# An antibody Fv against a Haloferax cupin

## The starting interface

The starting design was an antibody Fv modelled against a cupin from Haloferax.

Target sequence: MSDSRPEPVVKRGGDIDYEAVGAAEGMSKGVLVSDADGAPNFAIRRFVLDAGASVPKHTNEVEHEQHVLSGRYVVGIEDEEYEVEAGDSIFIPAGTVHWYRNESSEEGSFLCAVPNGDDTIQVVDDE

Starting design: VH: QVQLKQSGPGLVQPGGSLSITCTVSGFSLTIFGVHWVRQSPGKGLEWLGVIKSKGKTKYNTPFTSRLSINKDNSKSQVFFKMNSLQSNDTAIYYCARENSGPPGQLYYWGQGTLVTVSA VL: DIQMTQSPVILSVSPGERVSFSCRASQSIFRSVHWYQQRTNGSPRLLIKYASTLLSGIPSRFSGSGSGTDFTLSINSVESEDIADYYCQQSKFNLATFGAGTKLELK

Structure prediction before any mutation:
């Protein structure tokens, strides 16, 4: 039996690099664990929505499972809008149009799990 | 380029019905909602309602009983119908496409349709 | 129901002067306010989104400010092409509510 188990890893929160999401106003992304760490099936990311953040309508090629860590903000999924807060969970199927808006003066954040693969953001029509 | 073109103009008798067709180009009705706004000397700009990309509608409260918005995605057309018009419904009626970001602004507007309700 | 109150009804200024338009929301909307210009015989034109963000192609003499309930649109040096009606609009409640407008005219 060929046994090539990935090594366990613990990554400290202070060591996570956050980068702006180019398609959005006021969103940043930190990759917590992923295939770069040897995780074979999916990645966990943390997203931060600044006060007043605005993320345009977009789709993704892979599904997203999200859990709200902090704040209160609005998620649009197709024709429905949902005000979400810390503790809420969200499922966004692949190819589903969605957007985010943080209409509060406080930062929001969520965890996002995605399958390994092409997580390409496809912004819907630019002005 | 994005365009919204409206049928019109309209002359309606009191108690009658108004129908306006908004024909769109440069974007898909399966992705963007289309809003309706009217403008009158007494009330300025007044939001009437929206038909969203999947067909869900939302109407401003005073109009819920007499306003109907429908669409045909394949023809790129939105249909506005309002019943029981009275003289204070005389206005210019606009269709407008929502912005590409989170909805809330009206970035592209039709040319307007003048509707006159004769007393 | 949320109300958007604009003042004054009419602004009369000389070319080159700074002018400010006031908009007050009856409830807090944080920064969910947008400003439109409408020239005679034209359709409304979006100038500013989310209180202070200028749309592409809008002259830099326009600016917006405010948060909560009190909002201001400013033109720092009025030009003759700025003669128009100006409307604020909120988007936090019921998608859209417009103010009654402020007319800008030149002396």

All structures and binding changes described here came from computation, not from laboratory measurement. Antibody residues carry H: or L: for the heavy or light chain, and target residues have no prefix. Numbering is sequential along each chain and follows no antibody scheme.

CDR-H2 gripped an acidic turn, hydrogen bonding to Asp79 while H:Lys54 and H:Lys56 formed salt bridges with Glu78 and Glu80. CDR-H3 reached from Lys57 to a strand surface bearing Ser54, Val55, Trp99 and Arg101, and shared the target's C-terminal tail, Val124 to Glu127, with CDR-H1. The light chain rested against Arg101 and the loop from Glu103 to Ser105.

Each design was made from the best one so far, called the parent, and compared with it.

## Lys57 and the target's tail

The first design carried H:Ser100→Ala in CDR-H3. The serine had made a backbone-to-backbone hydrogen bond with Lys57 and lain against Glu127, to which its backbone also bonded. The substitution was predicted to strengthen binding greatly, and this design became the parent.

Alanine kept the Lys57 bond and nestled against Val124, Asp125 and Asp126, bonding to Asp126 through its backbone. H:Arg97 gained a salt bridge to Asp126, and the backbones of H:Asn99, H:Ala100 and H:Gly101 made new bonds to Lys57. The H:Pro103 contact with Lys57 and the H:Tyr107 contact with Glu127 disappeared. A small nonpolar side chain probably let the tail settle more closely against the loop.

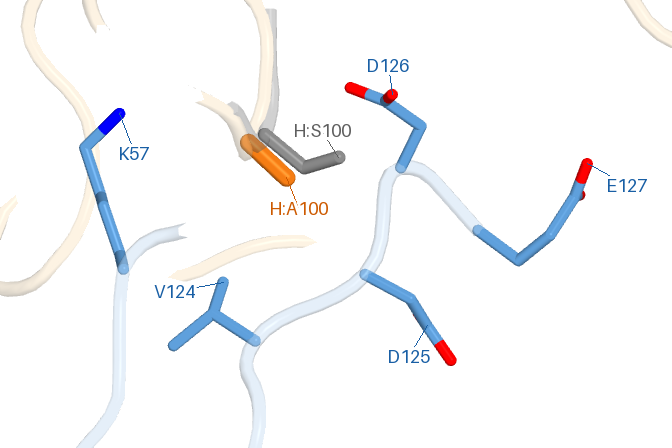
H:Ser100→Ala is shown with Lys57 and Val124 to Glu127, with the old side chain in gray, the new one in orange and target residues in blue. Each close-up shows one of several predicted models, with close polar atoms joined by dashes; only those that persist from model to model count as bonds in the text.

The next design combined H:Ile31→Trp/L:Phe93→Leu. The isoleucine had touched Val124, while the phenylalanine had no consistent target contact. By the model, this design was much less likely to bind. Tryptophan spread across Lys57, His58, Thr59, Val97, Gln122 and Val124, leucine stayed off the target, and H:Ala100 lost a backbone bond to Lys57. The large ring may have disturbed the seating of CDR-H3, although the light-chain substitution could also have been responsible.

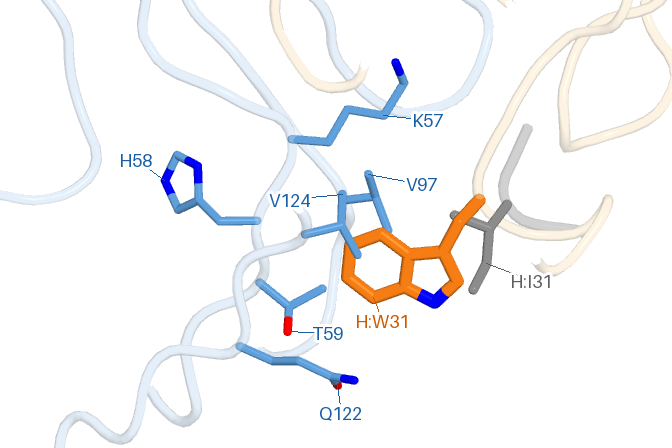
H:Ile31→Trp is shown with Lys57, His58, Thr59, Val97, Gln122 and Val124.

## The Glu103 loop and the acidic turn

In H:Asn99→Thr/L:Phe30→Gly, the asparagine had bonded to Lys57 through its backbone, and the phenylalanine had covered Ala51, Gly52 and Glu103 to Ser105. The modelled interaction got weaker. Threonine preserved the Lys57 bond, but glycine made no lasting contact, and H:Pro102 came away from Val55. Removing a ring that had covered two target loops was the likelier cause, though it was not tested alone.

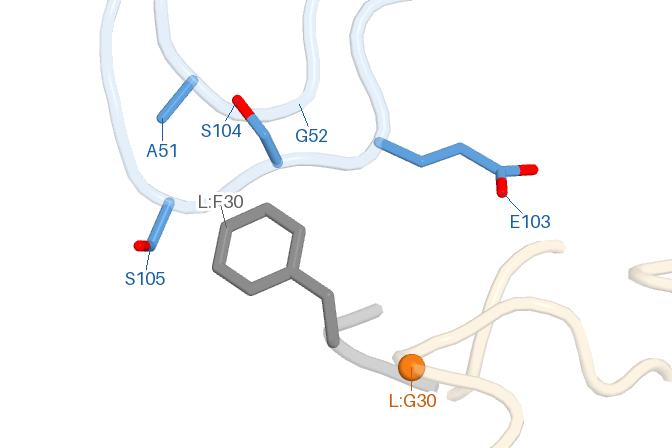
L:Phe30→Gly is shown with Ala51, Gly52, Glu103, Ser104 and Ser105.

H:Lys56→Tyr/H:Gly101→Ala altered two heavy-chain loops. The lysine had contacted Asp79 and paired with Glu80, and the glycine backbone had bonded to Lys57. The calculation strongly disfavored this design and gave no reliable binding arrangement from which to read contacts. Tyrosine could not supply the positive charge that suited the acidic turn, and alanine may have restricted a bend in CDR-H3. Either could have accounted for the result.

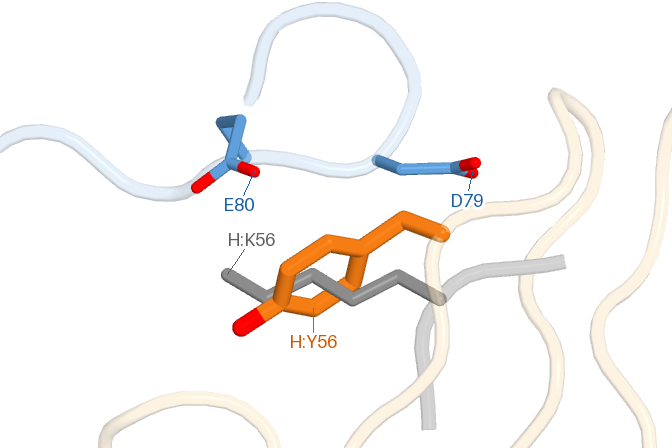
H:Lys56→Tyr is shown with Asp79 and Glu80.

## The strand surface and its surroundings

H:Pro102→Thr/L:Tyr50→Glu replaced two neighbors of Arg101. The proline had also lain on Ser54, Val55 and Trp99. The pair was expected to hurt binding badly. Threonine retained only Arg101, and glutamate hardly reached that arginine despite its complementary charge. H:Ile31 gained a backbone bond to Lys57, but H:Asn99 and H:Ala100 each lost one, and the alanine left Val124. Proline's rigidity, tyrosine's flat face or both may have been holding the loop in place.

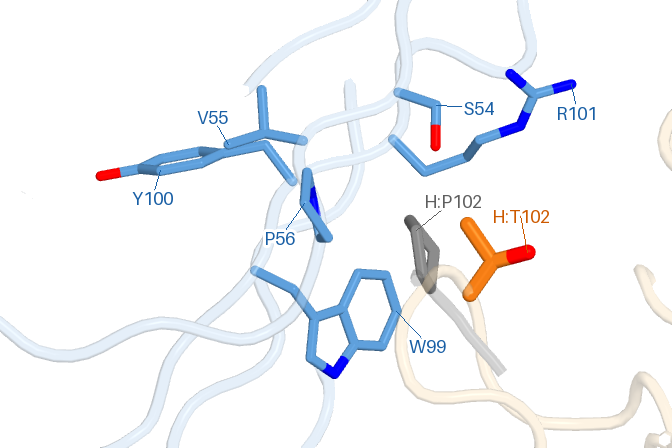
H:Pro102→Thr is shown with Ser54 to Pro56 and Trp99 to Arg101.

H:Gln105→Glu changed a CDR-H3 residue that had no regular contact with the target. It was predicted to weaken binding. Glutamate also stayed off the target, yet H:Ala100 lost a bond to Lys57 and its packing against Val124 and Asp125, while H:Lys52 gained a salt bridge to Glu81. The effect appeared indirect, perhaps because added negative charge shifted the loop or repelled this acidic target.

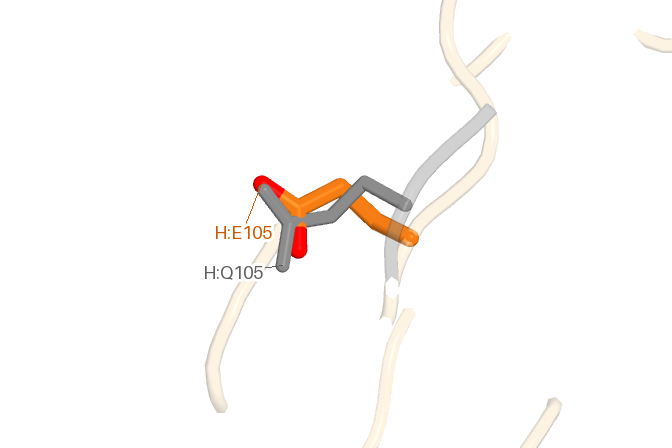
H:Gln105→Glu is shown, with no target residue near enough to draw.

Next came H:Glu98→Thr/L:Phe30→Glu. The original glutamate had formed a salt bridge with Lys57, and the phenylalanine had spanned the Ala51 and Glu103 loops. The modelled interaction became far weaker, and the complex could not be placed with confidence. The design removed a charge pair and put an acid near Glu103, both plausible penalties. As with glycine at L:30, it also gave up the aromatic cover.

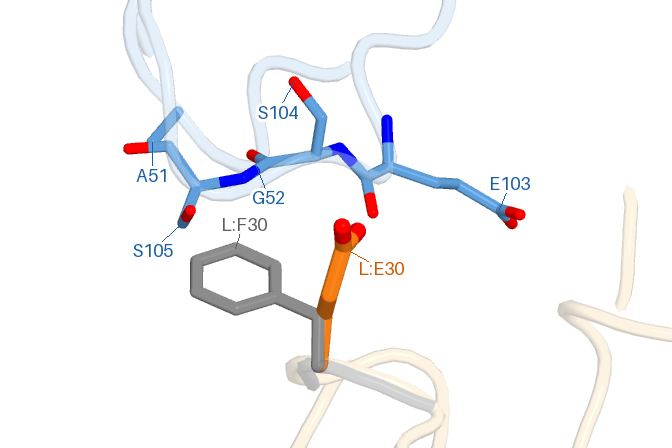
L:Phe30→Glu is overlaid on the parent's pose, with Ala51, Gly52 and Glu103 to Ser105.

H:Pro102→Gln/H:Tyr108→Asn replaced the proline on the strand surface and a tyrosine that had hydrogen bonded to the Asp126 backbone. The model judged this design much less likely to bind and found no dependable pose. Like threonine, glutamine lacked the compact ring that had fitted against Trp99, and asparagine may have been too short to reach the tail. Their contributions could not be separated.

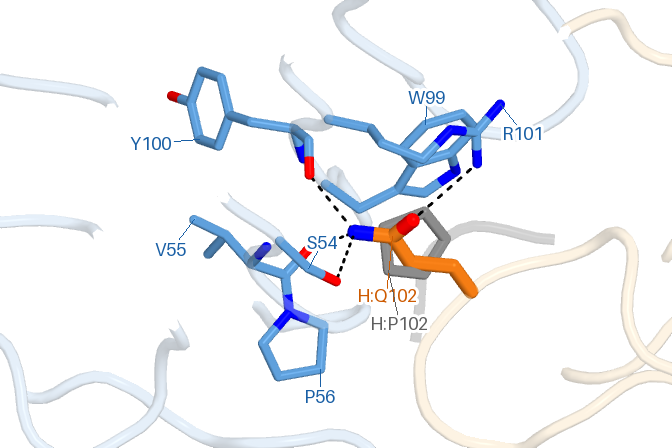
H:Pro102→Gln is shown with Ser54 to Pro56 and Trp99 to Arg101.

## The light chain around Arg101

H:Asn99→Thr/L:Arg31→Ser revisited the asparagine whose backbone bonded to Lys57, this time along with an arginine that had no stable target contact. The calculation favored the pair, and both substitutions were carried forward as the new parent.

Serine hydrogen bonded to Arg101, and threonine kept the Lys57 bond. H:Ala100 gave up one bond to Lys57, and H:Pro102 left Val55. A small hydroxyl plausibly suited Arg101 better than a second positive charge nearby, but neither substitution was tested alone. Threonine's presence here did strengthen the suspicion that L:Phe30→Gly had caused the earlier setback.

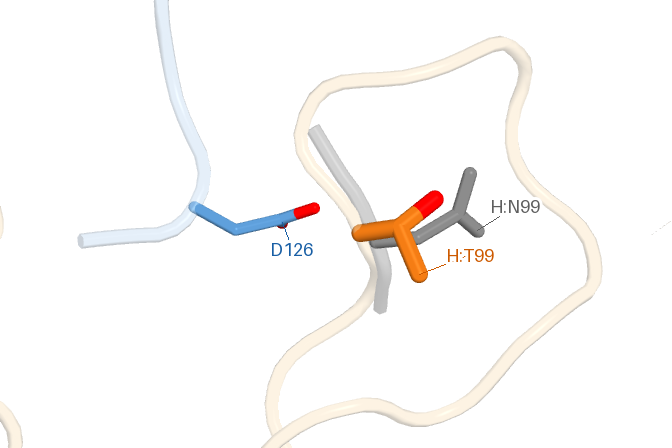
H:Asn99→Thr is shown with Asp126.

L:Tyr50→His exchanged the ring lying against Arg101 for a smaller one. Binding was predicted to weaken sharply. Histidine still touched Arg101, but H:Arg97 lost its packing on Asp126 and its bond to that residue's backbone, and H:Ala100 left Val124. Tyrosine's broad, electron-rich face probably supported the arginine better than histidine or the earlier glutamate, with effects reaching the tail.

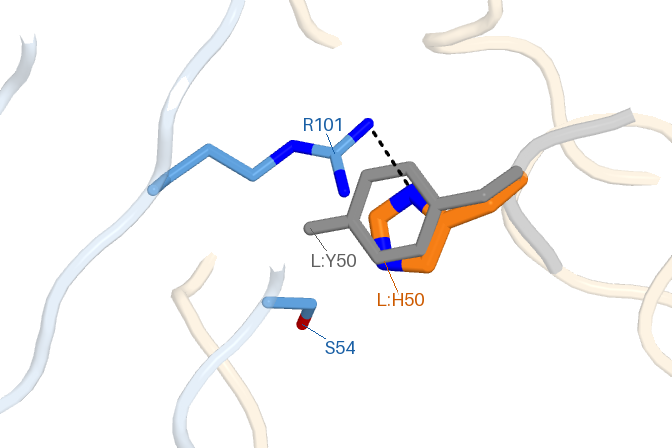
L:Tyr50→His is shown with Ser54 and Arg101.

In H:Thr99→Leu/L:Phe30→Trp, the threonine had supplied a backbone bond to Lys57, and the phenylalanine had rested on Ala51, Gly52 and Glu103 to Ser105. This design was heavily disfavored by the calculation, which left its position on the target uncertain. Either larger side chain may have crowded its site. Together with the glycine and glutamate designs, this suggested that L:30 needed phenylalanine's particular size and shape, though each had included another substitution.

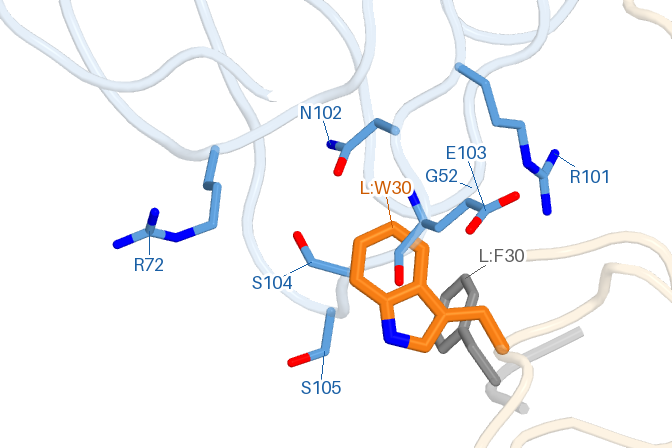
L:Phe30→Trp is overlaid on the parent's pose, with Gly52, Arg72 and Arg101 to Ser105.

## The tail and the loops around it

H:Tyr107→Gln replaced a ring that had leaned on Asp126 in the parent. The substitution was expected to hurt considerably. Glutamine only grazed Asp126, H:Arg97 lost its packing and its bond to the backbone there, and H:Ala100 separated from Val124. The tyrosine probably formed a firm wall for the tail that a flexible side chain could not provide.

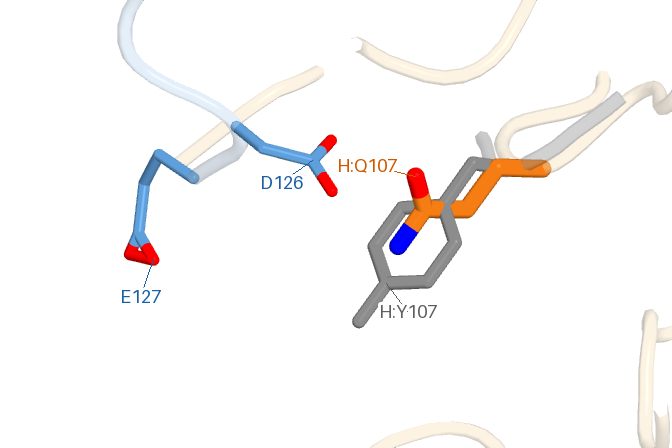
H:Tyr107→Gln is shown with Asp126 and Glu127.

H:Phe32→Leu/H:Ser53→Val changed a ring touching Val124 and a serine bonded to Asp79 through both backbone and side chain. By the model, the design was less likely to bind. Leucine touched Val124 and Lys57, valine kept only the backbone bond to Asp79, and H:Arg97 no longer packed against Asp126. Losing a hydroxyl beside a carboxylate was a plausible cost, as was the altered packing near the tail.

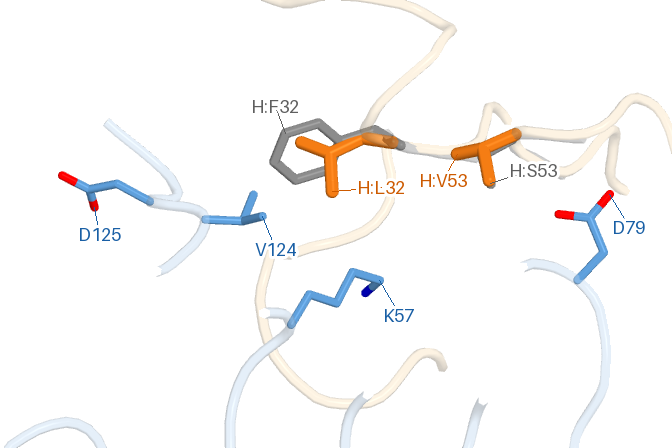
H:Phe32→Leu/H:Ser53→Val is shown with Lys57, Asp79, Val124 and Asp125.

H:Thr99→Gly/H:Ala100→Ser changed adjacent residues that had both bonded to Lys57, the alanine also lying along Val124 to Asp126. The modelled interaction weakened. Serine kept most of these contacts and added a side-chain bond to Asp126, but left Asp125. Glycine only brushed Lys57 and Asp126, and H:Gly101 lost its Lys57 bond while H:Ile31 gained one. Glycine may have loosened the loop, and the result also agreed with the earlier preference for alanine over serine.

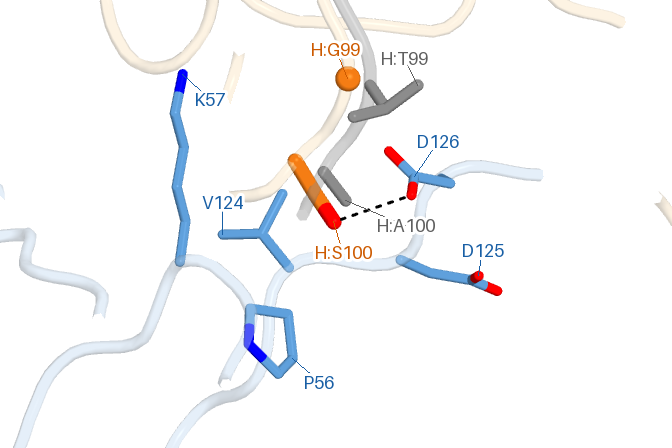
H:Thr99→Gly/H:Ala100→Ser is shown with Pro56, Lys57 and Val124 to Asp126.

H:Gln105→Glu/L:Phe93→Leu combined two previously tried substitutions at positions without persistent target contacts. A large loss of binding was predicted. Neither new residue engaged the target, but H:Ala100 left Val124 and Asp125, and H:Arg97 lost its bond to the Asp126 backbone. The drop exceeded that for glutamate alone, hinting that L:Phe93 helped support the binding loops. The parents differed, however, and direct contacts did not explain the result.

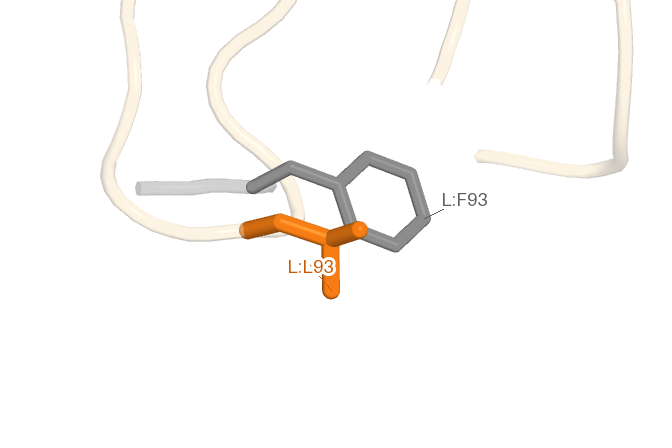
L:Phe93→Leu is shown, with no target residue close enough to draw.

## The best design and the target's preferences

The best design overall carried H:Asn99→Thr/H:Ser100→Ala/L:Arg31→Ser. It had a confidently modelled interface and was predicted to bind much more strongly than the starting design.

Final design: VH: QVQLKQSGPGLVQPGGSLSITCTVSGFSLTIFGVHWVRQSPGKGLEWLGVIKSKGKTKYNTPFTSRLSINKDNSKSQVFFKMNSLQSNDTAIYYCARETAGPPGQLYYWGQGTLVTVSA VL: DIQMTQSPVILSVSPGERVSFSCRASQSIFSSVHWYQQRTNGSPRLLIKYASTLLSGIPSRFSGSGSGTDFTLSINSVESEDIADYYCQQSKFNLATFGAGTKLELK

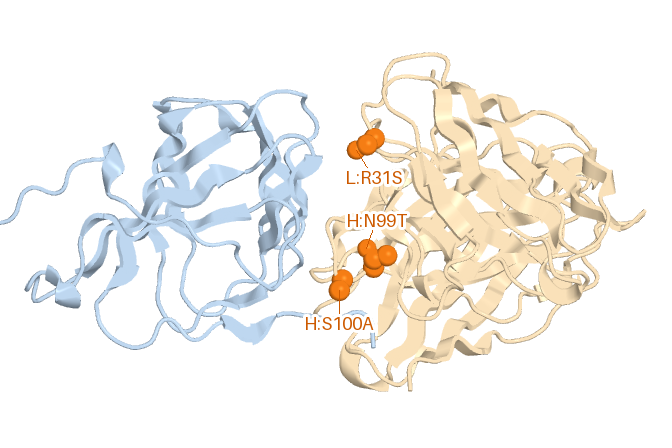
The whole final complex is shown with the target in pale blue, the binder in pale orange and the side chains that differ from the start as orange spheres.

The predictions favored a CDR-H3 that held Lys57 and the tail together. The clearest preferences, each from a single substitution, were alanine over serine at H:100, tyrosine at H:107 beside Asp126, tyrosine at L:50 against Arg101, and neutral glutamine over glutamate at H:105. Loss of the H:Ala100 contact with Val124 recurred in several disfavored designs, even when the substitution lay elsewhere.

Paired substitutions gave less certain support for threonine at H:99 with serine at L:31, proline at H:102 against Trp99, and phenylalanine at L:30 over the Ala51 and Glu103 loops. They also favored keeping H:Glu98 opposite Lys57, H:Tyr108 beside the tail, and the hydroxyl of H:Ser53 and charge of H:Lys56 at the acidic turn. H:Lys54 and H:Arg97 supplied further salt bridges but were never varied.

The calculations argued against adding acidic residues, placing bulkier side chains at H:31, H:99 or L:30, and trading the interface's rings for smaller or more flexible groups. Extra contacts alone did not make a design more likely to bind in the model, and residues that stayed off the target were not necessarily free to change.